# A minibinder against a RelE/ParE family toxin

The target was a bacterial type II toxin-antitoxin system RelE/ParE family toxin.

Target sequence: MPPRPLQITAFTRPNSKFAKMVRRLPSRMQRELERVIDELCAGELAPGRNLERLRIGDNFYSVRLNRNFRFVFSILDDGIGWAIAVGPHDTAYEVAERSQQ

Starting binder: EVLLYLKFPTSNGPHSILMWPDGDEKGAKAAFAAMRQIINSLDISEKDKKKALKELDKLEKAFWKQYKKENQ

Modelled complex:
Amino acid sequence: MPPRPLQITAFTRPNSKFAKMVRRLPSRMQRELERVIDELCAGELAPGRNLERLRIGDNFYSVRLNRNFRFVFSILDDGIGWAIAVGPHDTAYEVAERSQQ
Amino acid sequence: EVLLYLKFPTSNGPHSILMWPDGDEKGAKAAFAAMRQIINSLDISEKDKKKALKELDKLEKAFWKQYKKENQ
């Protein structure tokens, strides 16, 4: 496990698809997503986030919001996090796979 | 709405800005202008302001590059 695999300073998604996924989350998961993004940008993930690099896409990663919910993102060349999907486990990965073509 | 989140360190501790502006070009431009005003108004050193603005420039460049691709 690398000691400092990611250096992320920001997150963005320049369309409404991600915002729509966020709005469908329970309120507690919306707050948890904000915490996870802050942790990723601080380089200090809370225990249990289970950061994984996915086989799909180029530099796709996932983290847990809780046991049931995932946030999928990638990292652009300049250290900008790219928000791809958030939601229940299977839904988040399906959205991420479809974003690949 | 579109996601804009920026986090940067300062000598007074880390600071973050989160915005969900409207997803049109006008809304995004206004949001980036607001983020610059926020950074410039912080009670932090000019060195910290310059570093934060540099990170914001990176975010804005990435945003507009992808905005064109995702909204055509």
């Amino acid at each position: 496990m690398p000691p400092r695999p990611l250096q992320i300073t920001a997150f963005t998604r320049p369309n409404s698809k991600f915002a729509k996924m966020v709005r469908r989350l329970p309120s507690r998961m919306q707050r948890e997503l904000e915490r996870v993004i802050d942790e990723l940008c601080a380089g200090e993930l809370a225990p249990g986030r289970n950061l994984e690099r996915l086989r799909i896409g180029d530099n796709f990663y996932s983290v847990r919001l809780n046991r049931n919910f995932r946030f999928v993102f990638s990292i652009l060349d300049d250290g900008i996090g790219w928000a791809i999907a958030v939601g229940p486990h299977d839904t988040a990965y399906e959205v991420a796979e479809r974003s690949q073509q | 709405e579109v996601l804009l989140y920026l986090k940067f360190p300062t000598s007074n501790g880390p600071h973050s800005i989160l915005m969900w502006p409207d997803g049109d070009e006008k809304g995004a431009k206004a949001a980036f202008a607001a983020m610059r005003q926020i950074i410039n108004s912080l009670d932090i050193s000019e060195k910290d302001k310059k570093k934060a603005l540099k990170e914001l420039d990176k975010l804005e460049k990435a945003f507009w590059k992808q905005y064109k691709k995702e909204n055509q």

All structures and binding effects here were computed, not measured, and may be mistaken.

## The first strand and its neighbors

The first mutant changed the binder's L to W at position 3 and K to Y at position 7. It gave a large predicted loss. Both residues kept their backbone pairing with the target, but the bulky W3 traded packing against target T12 for I37, and Y7 lacked lysine's salt bridge to target D38.

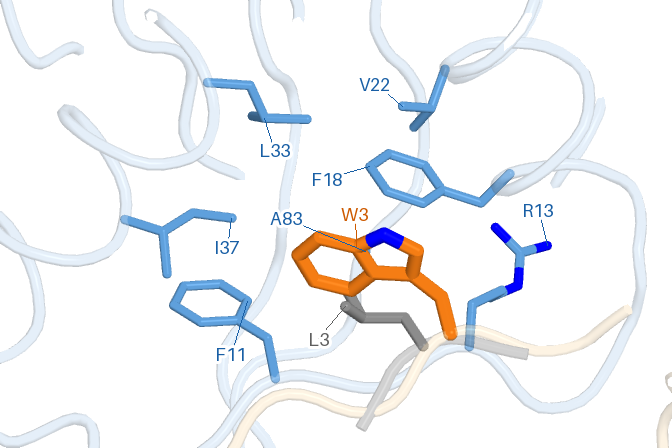
L to W at position 3, old side chain gray and new orange, with target residues including F11, F18 and I37 in blue. These views use one predicted model apiece and draw its polar contacts as dashes; a bond that most other predictions lack is treated as absent in the text.

Changing L to P at position 3, L to T at 59 and F to L at 63 brought a large predicted loss. No reliable binding pose emerged. Proline lacks an amide hydrogen, so it may have disrupted the backbone bonding between L3 and target T12 and R13.

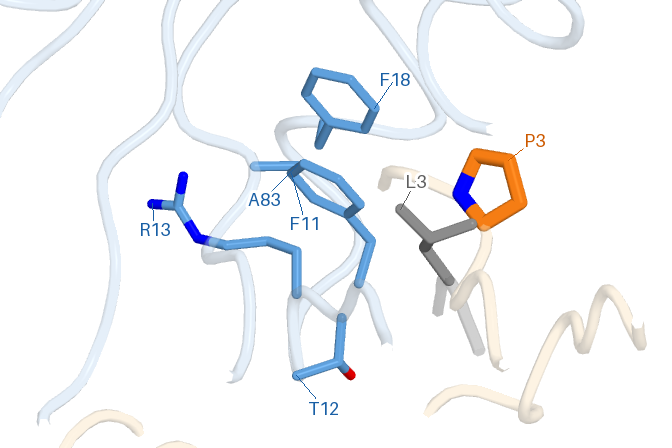
L to P at position 3, overlaid on the earlier pose beside target F11, T12 and R13.

With L to A at position 18 and E to D at 55, the predicted loss was large. Alanine gave up leucine's contact with target E34, and aspartate lost the hydrogen bond to target T9. Both were probably too short.

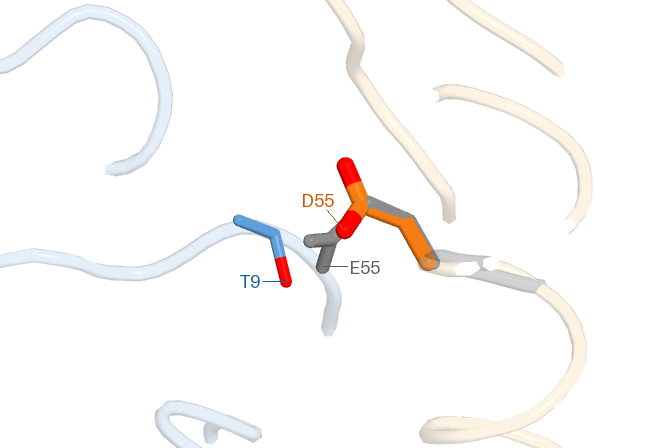
E to D at position 55, beside target T9.

A large predicted loss followed L to N at position 3, K to W at 58 and E to Q at 70. The binder could not be placed with confidence. Originally, L3 lay against target F11 and F18, an oily site likely to disfavor asparagine, and E70 paired with target R13.

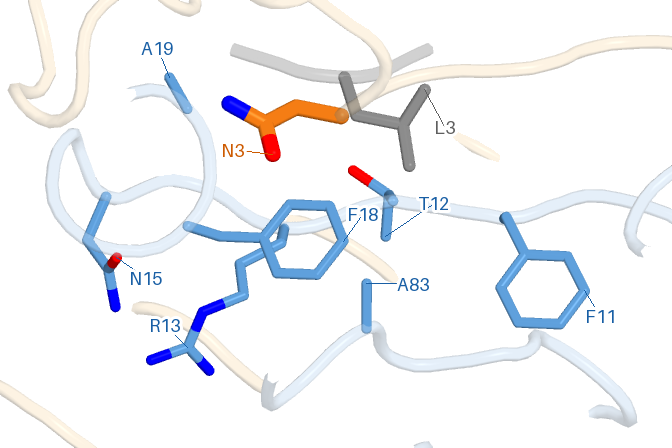
L to N at position 3, near target F11, R13 and F18.

Combining K to Y at position 7 with K to R at 58 produced a predicted gain, and this became the best design so far. Y7 kept contact with target C41 and A42 but not D38. R58 hydrogen-bonded to the backbone of target D78, which lysine had only grazed. Since Y7 was tolerated here, W3 was the likelier cause of the first mutant's loss.

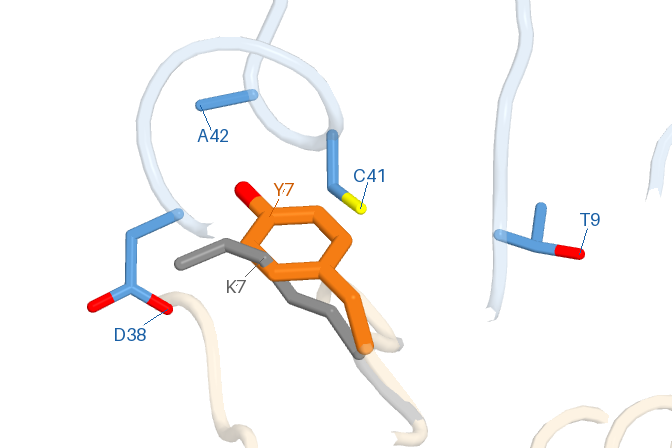
K to Y at position 7, near target D38, C41 and A42.

On this new background, Y to R at position 5 and A to F at 62 caused a large predicted loss. R5 formed a salt bridge with target D38 but left C41. F62 reached beyond target I80 to T12, L76 and W82, while binder E55 lost target T9, suggesting that the ring displaced the helix.

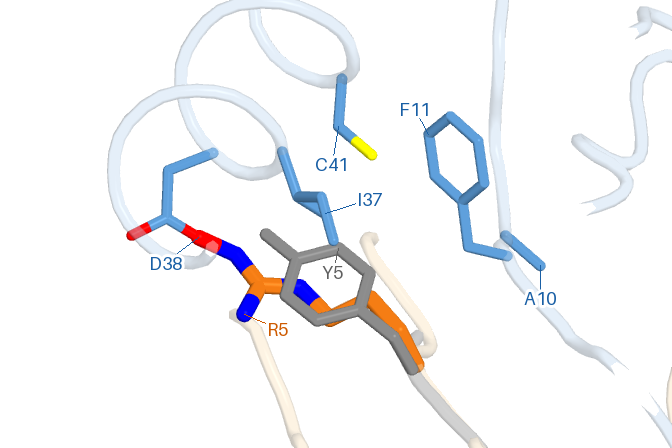
Y to R at position 5, near target F11, I37 and D38.

The next mutant carried L to W at position 3, Y to R at 5 and E to W at 70, for a large predicted loss. Neither W3 nor R5 retained packing against target F11, a likely hydrophobic anchor. W70 settled against target R13, P14 and W82 but lost the hydrogen bond to N15.

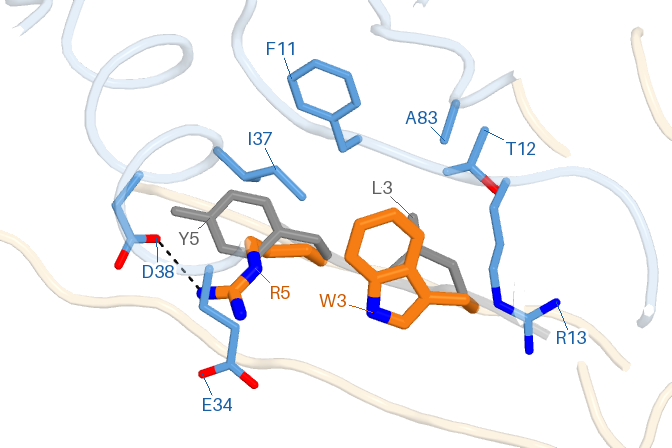
L to W at position 3 and Y to R at 5, near target F11, I37 and D38.

Mutating L to N at position 3, Y to L at 7 and E to L at 70 led to a large predicted loss. The pose was too uncertain to interpret, although a polar residue again replaced the leucine that had faced the target's aromatic rings.

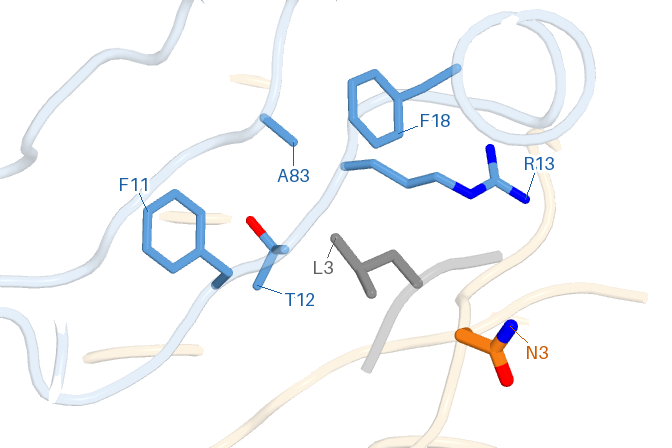
L to N at position 3, near target F11, T12 and F18.

## The second helix and the flanking strands

Together, L to R at position 18 and R to L at 58 gave a predicted loss. R18 formed salt bridges with target E34 and D38, but L58 could not hydrogen-bond to target D78, and binder W20 lost target V22. The added charge pairs apparently did not compensate.

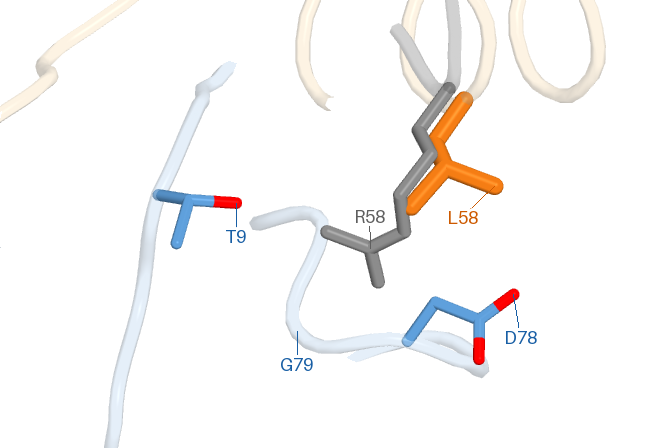
R to L at position 58, near target T9, D78 and G79.

For L to Y at position 6, Y to F at 7 and R to H at 58, the result was a predicted loss. Position 6 remained peripheral, and F7 preserved tyrosine's contacts. The cost may have lain in the helix, where hydrogen bonds to target D78 and T9 disappeared.

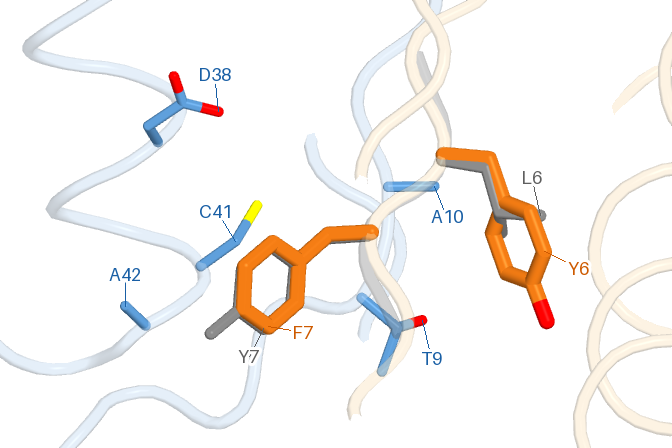
Y to F at position 7 and L to Y at 6, near target T9, A10 and C41.

Changing S to E at position 11 and A to V at 62 yielded a predicted gain, and both mutations were carried forward. Position 11 made no lasting target contact before or after, while V62 touched target I80 as alanine had. Valine may have filled that space better, but the contacts did not explain the gain.

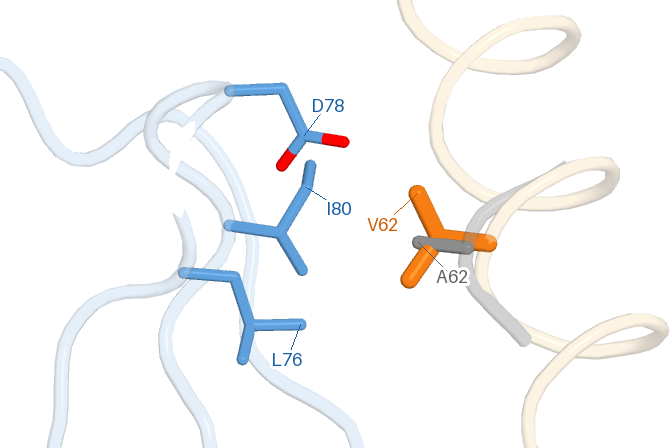
A to V at position 62, near target L76, D78 and I80.

A mutant with L to K at position 4, L to V at 6 and R to Y at 58 showed a large predicted loss. It had no dependable pose. R58 had bonded to target D78, whereas both leucines had scarcely met the target and may instead have supported the binder's fold.

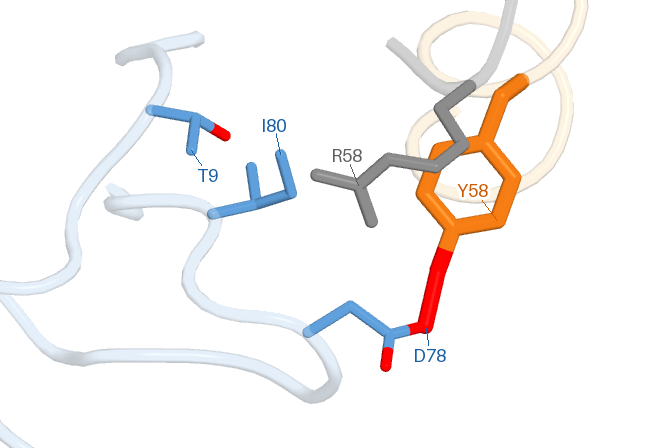
R to Y at position 58, near target T9, D78 and I80.

## The sheet and the target's helices

Mutating V to M at position 2, Y to F at 5 and W to I at 20 resulted in a large predicted loss. Without the hydroxyl, F5 lost the hydrogen bond to target D38, and it also left A10 and C41. M2 lost target N15, and the smaller I20 largely uncovered target F18, A19 and V22.

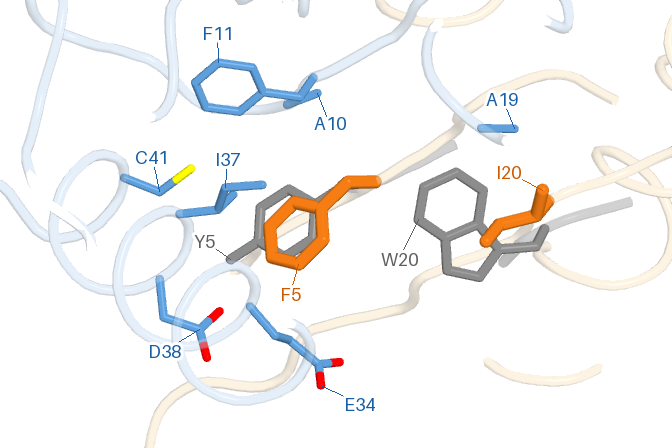
Y to F at position 5 and W to I at 20, near target F11, A19 and D38.

The pair L to V at position 3 and L to A at 6 gave a large predicted loss. No convincing complex was modelled. Valine is hydrophobic but shorter than leucine and branched nearer the backbone, so it may have fitted poorly against target F11 and F18.

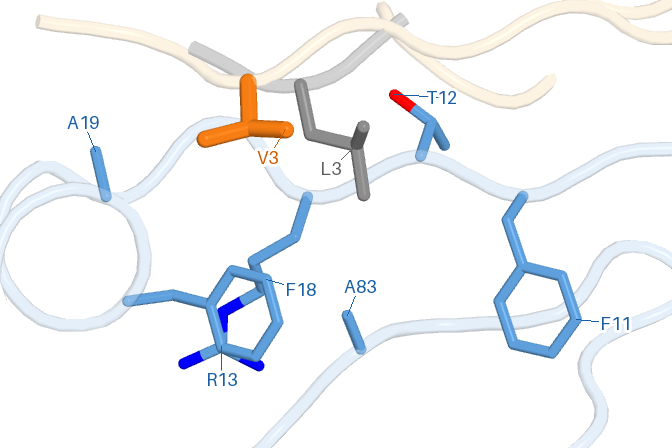
L to V at position 3, near target F11, T12 and F18.

Next came S to K at position 16, G to A at 27 and E to R at 55, a predicted gain that became the best design so far. Where serine had hydrogen-bonded to target D38, the longer, positive K16 formed salt bridges with both E34 and D38. R55 touched target T9 without the former hydrogen bond, and binder R58 lost its bond to target D78. A27, outside the interface, may have steadied its helix.

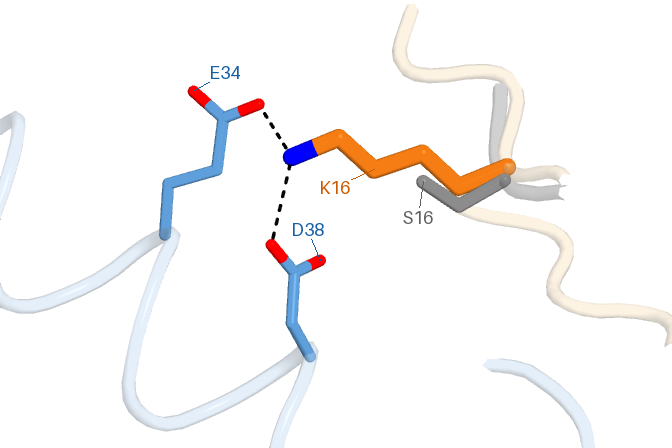
S to K at position 16, beside target E34 and D38.

From there, L to Y at position 4, K to N at 16 and E to F at 70 produced a large predicted loss. The pose was unresolved, but asparagine could not supply lysine's salt bridges, nor phenylalanine the hydrogen bond from glutamate to target N15.

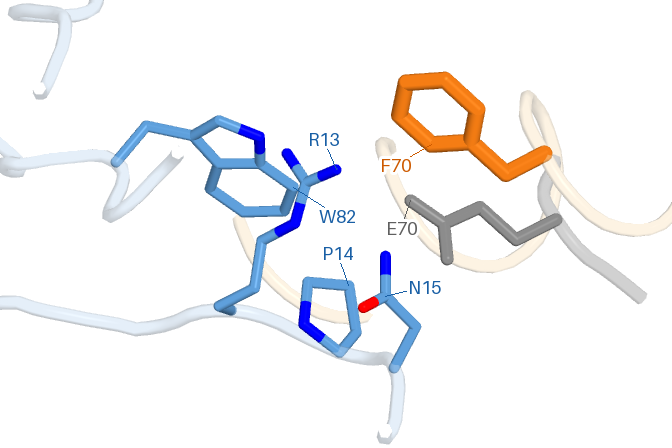
E to F at position 70, near target R13, N15 and W82.

Changing E to R at position 1, Y to L at 5 and V to I at 62 brought a predicted loss. The charge reversal removed a salt bridge to target R23. L5 kept target F11 and I37 but lost A10, C41 and the bond to D38, while I62 still touched target I80.

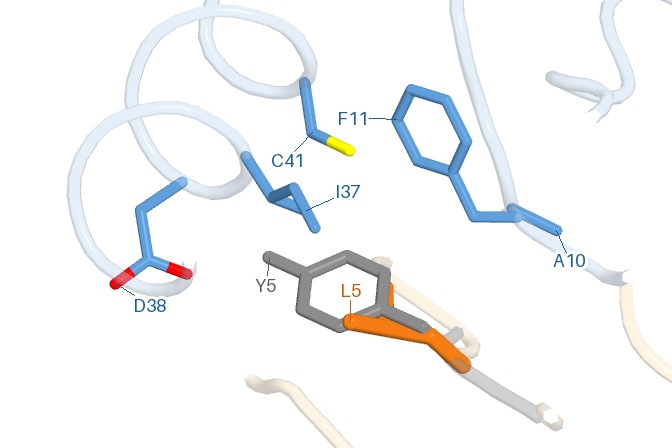
Y to L at position 5, near target F11, I37 and D38.

## The whole interface

The best design overall carried Y7, E11, K16, A27, R55, R58 and V62, a large predicted gain over the start, with a confidently modelled interface.

Final binder: EVLLYLYFPTENGPHKILMWPDGDEKAAKAAFAAMRQIINSLDISEKDKKKALKRLDRLEKVFWKQYKKENQ

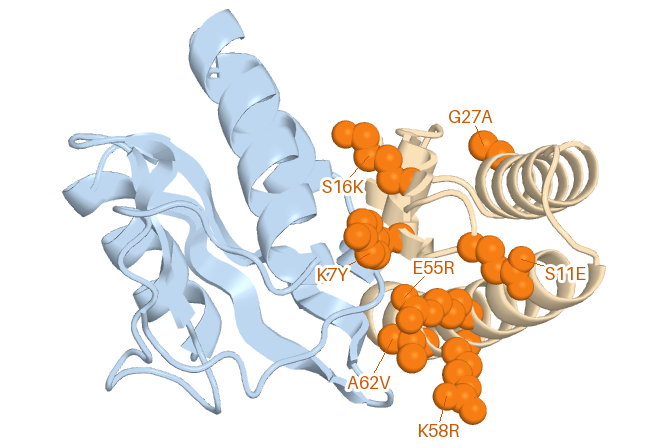
The final complex, target pale blue and binder pale orange, with mutated side chains as orange spheres.

The predictions favored a binder strand paired through positions 3, 5 and 7 with the backbone of target R13, F11 and T9. They preferred leucine at 3 against target F11 and F18, and tyrosine at 5, combining ring packing with a hydrogen bond to target D38. Tyrosine was accommodated at 7.

Around that strand, they favored an acidic residue at 1 for target R23, lysine at 16 for target E34 and D38, and tryptophan at 20 over target F18, A19 and V22. Along the helix, they favored arginine at 58 beside target D78, a modest hydrophobic residue at 62 against target I80, and glutamate at 70 by target N15.

They argued against replacing binder L3 or Y5, putting a large ring at 62, or adding salt bridges at the expense of packing. Because every mutant combined mutations, each preference for a single position remained an inference.